Fitting a minibinder to the loops of a histidine kinase domain

How can a helical binder grip a surface made largely of loops? This site, on a histidine kinase domain-containing protein from Gammaproteobacteria, mixes exposed backbone, acidic and polar side chains, and small hydrophobic patches. A binder must replace the hydrogen bonds these groups make with water while also fitting their shape.

The target sequence is: MHGLIPRLAPPSLDTLGLAESLESLVREWQRRHPVPVLSLQHQLPADLGGSATLAAYRVVQEGLVNVVRHAQAERVSIDLRANGQRMVVSVTDDGVGLPVEWRRPGHFGLRGLAERVEHLGGRLRVANHEPHGVSLMAEIPLVHA

The starting minibinder, 78 residues long, is: SRALRRLEREGRRAIREAKRRLRRARSEDEKIEIVQEKWSQFIRIARRAIEREPDPEIVAGMRRVMNEVRDRLTEAAN

Predicted starting complex, target first:
Amino acid sequence: MHGLIPRLAPPSLDTLGLAESLESLVREWQRRHPVPVLSLQHQLPADLGGSATLAAYRVVQEGLVNVVRHAQAERVSIDLRANGQRMVVSVTDDGVGLPVEWRRPGHFGLRGLAERVEHLGGRLRVANHEPHGVSLMAEIPLVHA
Amino acid sequence: SRALRRLEREGRRAIREAKRRLRRARSEDEKIEIVQEKWSQFIRIARRAIEREPDPEIVAGMRRVMNEVRDRLTEAAN
């Protein structure tokens, strides 16, 4: 385990919440991996459900792993926004795009994450951008029946 | 290919220059900034080379060089 950030959720996720835990993750990631440049923006309520919080954290964590592995990016943007019904989490890089046959989450080792997001009633997508770059995007419901 | 060898040379230059500046760095923030600057300079050269290169095997080689430069710059900052 010498080149990648551990995939376990930190204890701070339960105590400090998603926003502060992500700020810490990004700061520590950037220290260990000076490139690409990371930026984090979030607009989140103070009171998120535990399952949504964990799923969002994992999406960011796995998105960062994939950027290191595949993207050759200069900059990565991490954005989380919630509106009372759903949270949208995106990890977008300005690197090289994916071959068409590699656009599915399973091709990036993201099958388990996609299943977790879908189990919550959400959706995980991977797509190329023009002229270059990749987005990993998750929609995660915040409201239960 | 000449284009791939040129990119390899540019990568080695970026790493050498980064290491020289990192020896004088006084903080973690300074180290991060140095590596980010050298990566940005290198990746702009690499992207132009890839855009002009018609051979997909040579493009694959260029992407491998980019990954190696990223990894080496990261190692140099640690």

All structures and binding outcomes here are computed predictions, and none has been measured. The binder meets the target with its second helix (interface positions 32 to 47) and its third (63 to 74). Each variant mutates the binder and is compared with the parent sequence, the best design up to that point.

What happens with tyrosine in place of Arg47, on the second helix?

Result: The predicted effect is strongly negative, and no reliable pose emerges. The arginine forms a salt bridge with target Asp94 and hydrogen-bonds to its backbone. A neutral, stiffer ring probably cannot stand in for it.

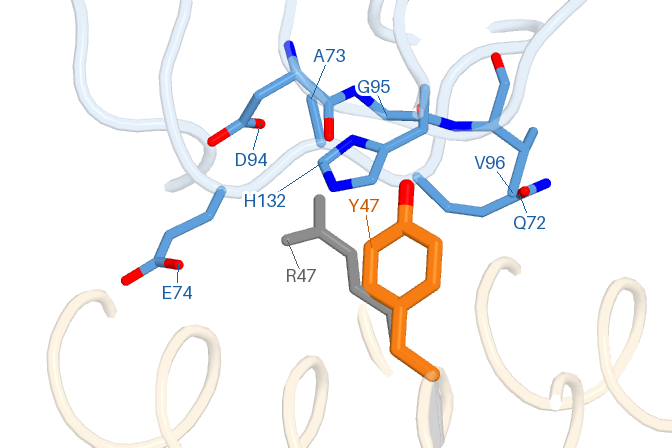
Tyrosine in place of Arg47, overlaid on the parent pose near target Asp94 and His132, with the old side chain gray, the new one orange and target residues blue. Only one of the repeated predictions is pictured each time, with dashes for its possible hydrogen bonds; the description keeps to bonds found in a majority of the models.

What about tryptophan in place of Ile43, one turn earlier?

Result: This mutation is predicted to strengthen binding, and it joins the parent sequence. Isoleucine rests against target Ala73 and Glu74. Tryptophan keeps those contacts, reaches target Asp94 and His132, and hydrogen-bonds to the backbone of target Gln72, so its broad ring and NH group both seem useful. Meanwhile, binder Arg47 trades its bonds to Asp94 for a hydrogen bond to His132.

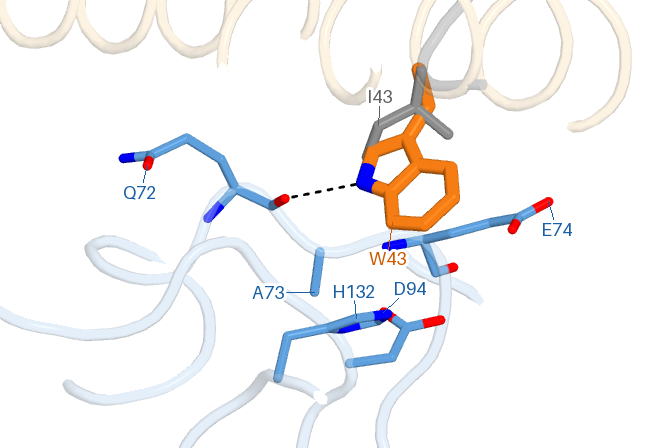
Tryptophan in place of Ile43, with target Gln72, Ala73, Glu74, Asp94 and His132.

How does the binder fare with tyrosine in place of Trp39 and asparagine in place of Thr74?

Result: The predicted effect is positive, and both mutations are carried forward. Like tryptophan, tyrosine lies against target Val35 and hydrogen-bonds to the backbone of target Ala73. Where threonine only grazes the target, asparagine nestles against its His33 and Pro34 and bonds to the backbone of its Val35. That new bond may help, but the two mutations' contributions cannot be separated.

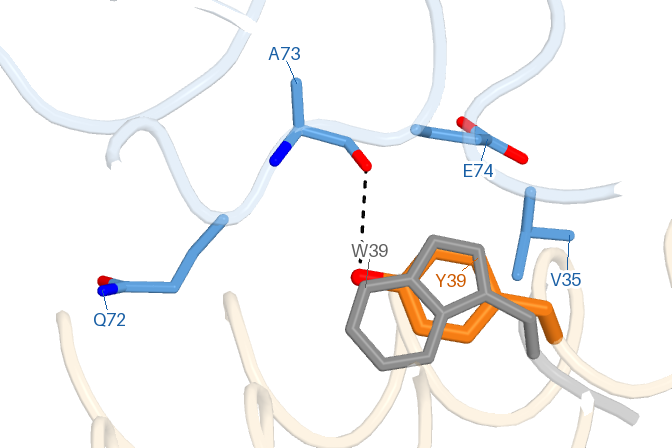
Tyrosine in place of Trp39, with target Val35, Gln72, Ala73 and Glu74.

What follows from phenylalanine in place of Tyr39, together with lysine in place of Arg47?

Result: The pair is predicted to weaken binding. Phenylalanine still touches target Val35 but, lacking a hydroxyl, loses the bond to target Ala73. Lysine keeps the contact with target His132 and adds one with target Val96. The missing hydrogen bond is a plausible cause, though lysine may share the blame.

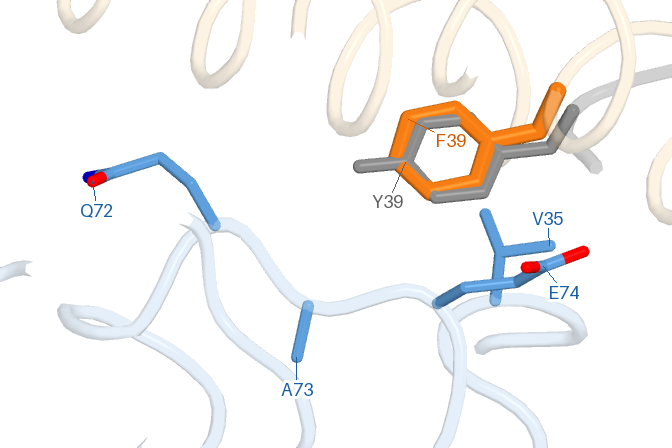
Phenylalanine in place of Tyr39, with target Val35, Gln72, Ala73 and Glu74.

On the third helix, what is the effect of tryptophan in place of Arg70 and leucine in place of Asn74?

Result: The predicted effect is strongly negative, leaving no dependable pose. In the parent sequence, Arg70 bonds to the backbone of target Val68, and Asn74 to that of target Val35. Leucine's side chain cannot hydrogen-bond, and tryptophan's has a very different shape from arginine's, so both links may be lost.

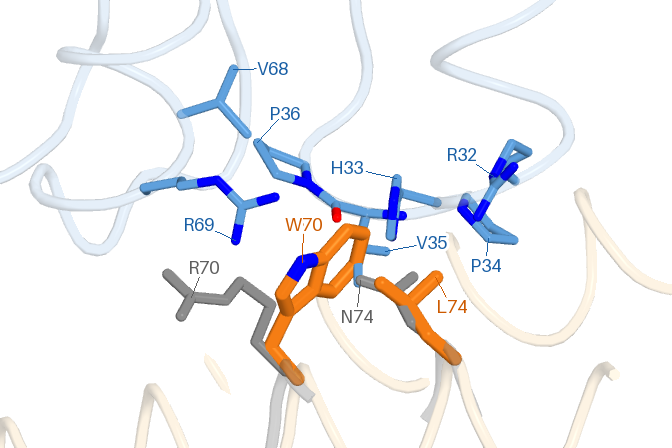
Tryptophan in place of Arg70 and leucine in place of Asn74, overlaid on the parent pose near target Pro34, Val35 and Val68.

And tryptophan in place of Arg70 by itself?

Result: This too is predicted to weaken binding greatly, again without a trustworthy pose. It could account for the previous outcome, so leucine's effect remains unknown. A slender, flexible arginine can lie along target Val35 and reach the Val68 backbone, which a rigid ring presumably cannot.

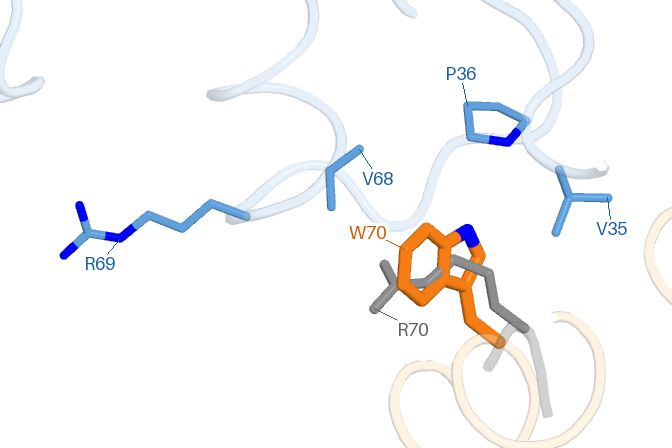
Tryptophan in place of Arg70, with target Val35, Pro36, Val68 and Arg69.

What does leucine in place of Met66 do?

Result: Although the chemical change is modest, the predicted effect is strongly negative, with no convincing pose. Methionine leans on target Gln72. Branched leucine may fit less well, but that contact hardly explains so large a loss.

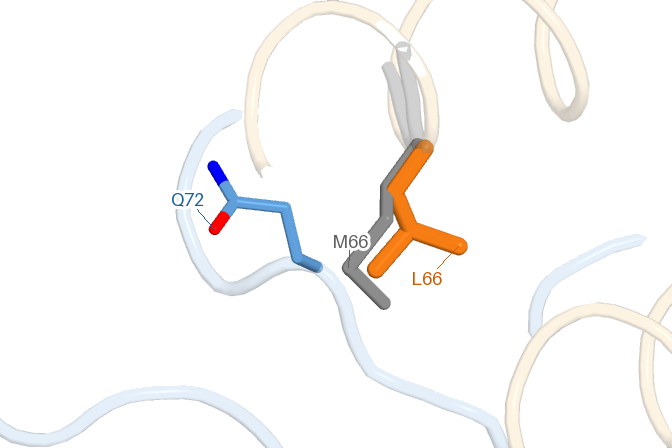
Leucine in place of Met66, overlaid on the parent pose beside target Gln72.

Back on the second helix, what comes of tyrosine in place of Arg44?

Result: The variant is predicted to weaken binding sharply. Arg44, which forms a salt bridge with target Glu74 in the starting design, only brushes it in the parent sequence. Tyrosine finds no stable contact, and the binder shifts position. Perhaps the positive charge matters even at a distance.

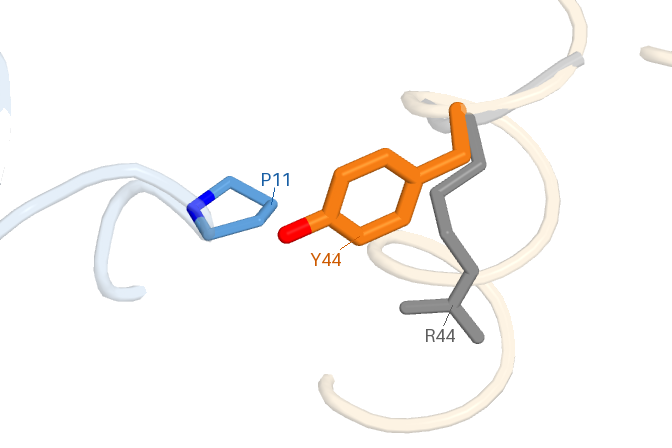
Tyrosine in place of Arg44, with the old binder overlaid and target Pro11 drawn.

How do lysine in place of Tyr39 and threonine in place of Asn74 perform?

Result: Their predicted effect is strongly negative, and the pose becomes uncertain. Lysine removes the ring that sits on target Val35 and bonds to target Ala73, while threonine is shorter than the asparagine that reaches the target backbone. Threonine is tolerated in the starting design, which casts suspicion on lysine without proving the case.

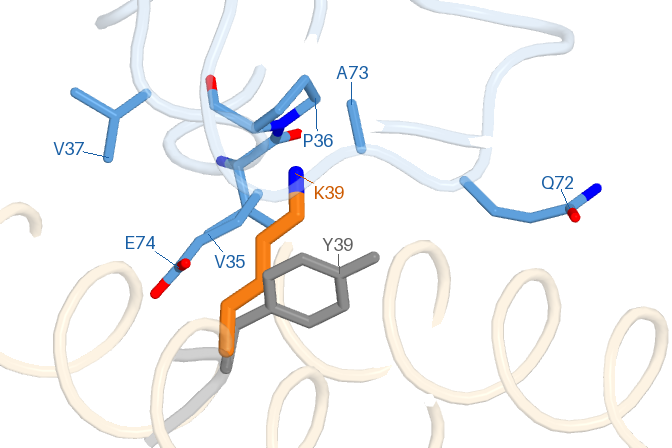
Lysine in place of Tyr39, overlaid on the parent pose near target Val35, Ala73 and Glu74.

What changes with tyrosine in place of Asn67, on the third helix?

Result: The predicted effect is negative. Asparagine hydrogen-bonds to target Gln72. Tyrosine still touches Gln72 but bonds instead to the backbone of target His70, and lies against that residue too. The compact amide seems a better partner for glutamine, despite the ring's wider reach.

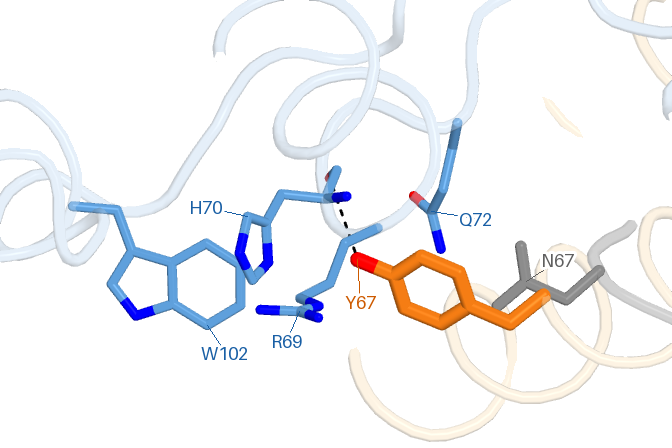
Tyrosine in place of Asn67, with target Arg69, His70 and Gln72.

What if the binder returns to isoleucine in place of Trp43?

Result: The reversal is predicted to weaken binding. Isoleucine barely reaches target Gln72, losing tryptophan's backbone bond and its packing against target Ala73, Glu74 and Asp94. Binder Arg47 regains its salt bridge with Asp94, apparently without making up the difference.

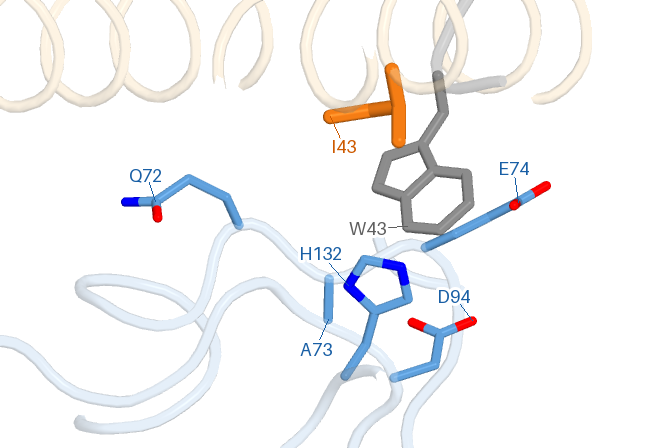
Isoleucine in place of Trp43, with target Gln72, Ala73, Glu74 and Asp94.

How does glutamate in place of Arg44 behave?

Result: Its predicted effect is strongly negative. The light contact with target Glu74 disappears, nothing steady replaces it, and the binder moves. Repulsion between the acids is possible, but neutral tyrosine also fares badly here, so losing the arginine is the simpler explanation for both.

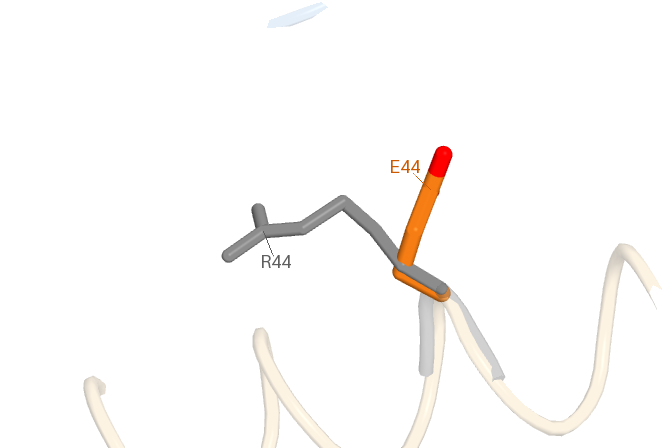
Glutamate in place of Arg44, with the old binder overlaid and no target residue close enough to draw.

What is the outcome with asparagine in place of Trp43?

Result: This mutation is predicted to weaken binding greatly. Of tryptophan's contacts, only the one with target Glu74 remains, although binder Arg47 again pairs with target Asp94. Asparagine can donate a hydrogen bond, but it seems too small to reach the Gln72 backbone or cover this patch.

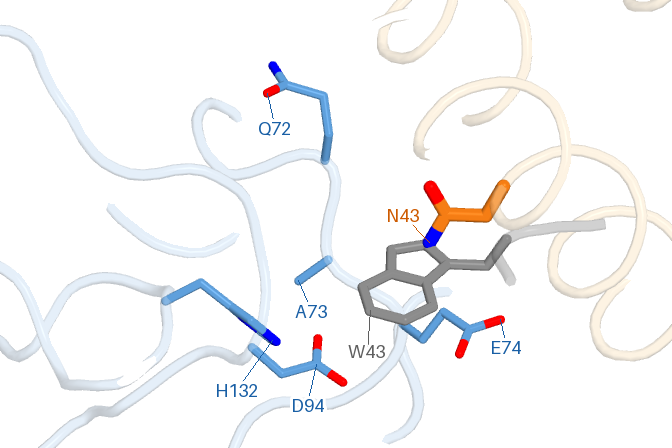
Asparagine in place of Trp43, with target Gln72, Glu74 and Asp94.

And glutamate in place of Trp43?

Result: The predicted effect is strongly negative, with no credible pose. Glutamate gives up the ring and its hydrogen-bond donor, and it would probably bring a negative charge close to target Glu74 and Asp94.

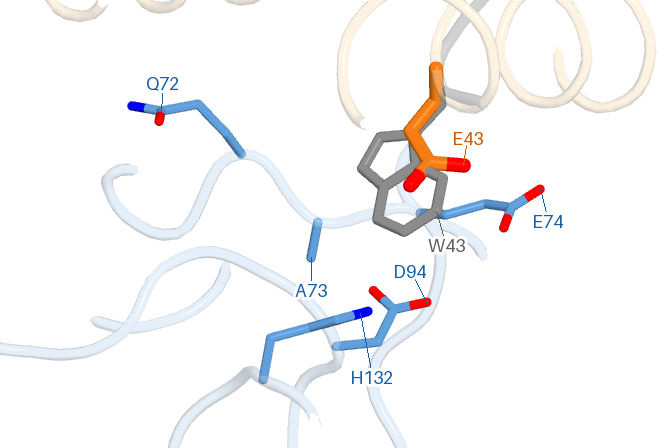
Glutamate in place of Trp43, overlaid on the parent pose near target Gln72, Glu74 and Asp94.

Earlier in the same helix, what does arginine in place of Gln36 bring?

Result: Arginine is predicted to strengthen binding and enters the parent sequence. Like glutamine, it bonds to the backbone of target Pro34 and lies against target Val35 and Val37. It gives up some packing on Pro34 but adds a hydrogen bond to target Gln30, suggesting that its extra length is useful.

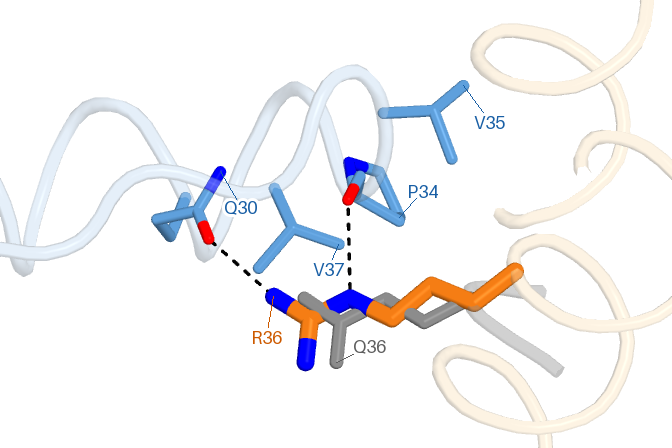
Arginine in place of Gln36, with target Gln30, Pro34, Val35 and Val37.

What happens with glutamate in place of Arg63 and serine in place of Asn67?

Result: Together they have a negative predicted effect. Arg63 bonds to target Gln72 and the backbone of target Gly97, whereas glutamate retains only the contact with target Val96. Serine keeps asparagine's hydrogen bond to Gln72 but loses its packing. Either mutation could loosen the hold on this loop.

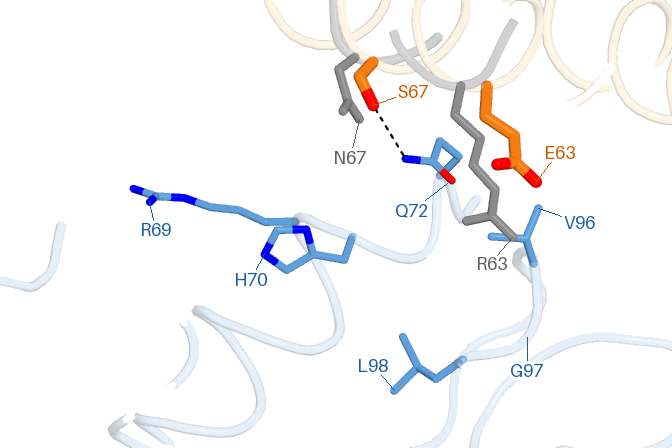
Glutamate in place of Arg63 and serine in place of Asn67, with target Gln72, Val96 and Gly97.

How does tyrosine in place of Asn74 compare?

Result: It is predicted to weaken binding substantially. Tyrosine preserves the contacts with target His33 and Pro34 and even the bond to the target Val35 backbone, so its own contacts do not explain the loss. Elsewhere, binder Val35 leaves target Val35 and binder Arg47 loses its bond to target His132, hinting that the ring disturbs the wider fit.

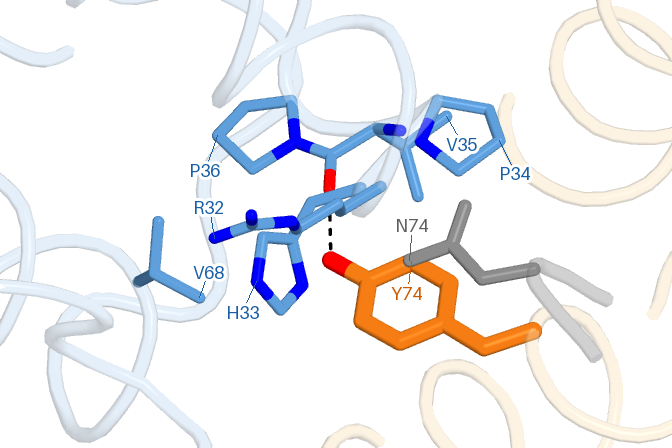
Tyrosine in place of Asn74, with target His33, Pro34 and Val35.

What about phenylalanine in place of Asn74?

Result: Again the predicted effect is strongly negative. Phenylalanine touches target Arg32 and Pro34 but loses asparagine's backbone bond. As with tyrosine, binder Val35 parts from target Val35, so bulk may be the shared problem.

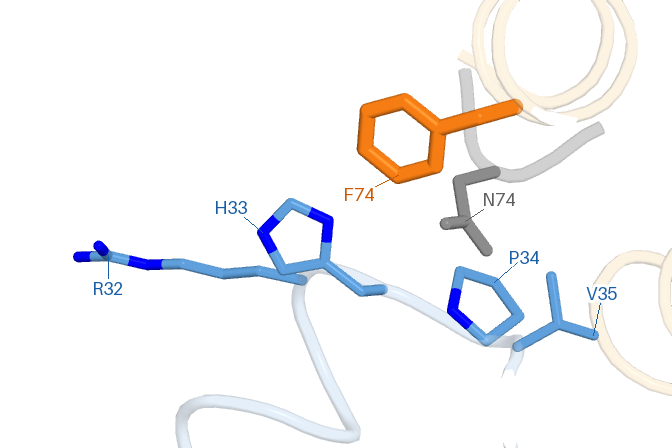
Phenylalanine in place of Asn74, with target Arg32, His33, Pro34 and Val35.

The best design overall carries Arg36, Tyr39, Trp43 and Asn74. It has a confidently modelled interface and is predicted to bind far better than the starting design.

Its sequence is: SRALRRLEREGRRAIREAKRRLRRARSEDEKIEIVREKYSQFWRIARRAIEREPDPEIVAGMRRVMNEVRDRLNEAAN

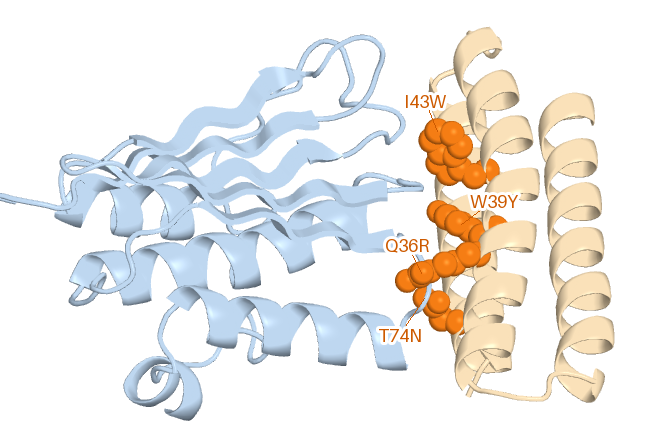
The whole final complex, with the target pale blue, the binder pale orange and side chains that differ from the start as orange spheres.

What, then, does this target want? The predictions favor side chains that both pack against its loops and hydrogen-bond to their backbone. On the binder's second helix, that means a long arginine at 36 reaching target Gln30 and Pro34, a hydrogen-bonding ring at 39 for target Ala73, and tryptophan at 43 spanning target Gln72 to Asp94. Arginines are best kept at 44 and 47, near the target's acids.

On the third helix, the predictions favor Arg63, Met66 and Asn67 around target Gln72, a flexible arginine at 70 for the target Val68 backbone, and a compact asparagine at 74 beside target Pro34 and Val35. The support for binder Tyr39 and Arg63 comes only from paired mutations. The changes to avoid are smaller side chains at 43, acids at 43 or 44, leucine at 66, and the aromatic rings tried at 44, 47, 67, 70 and 74.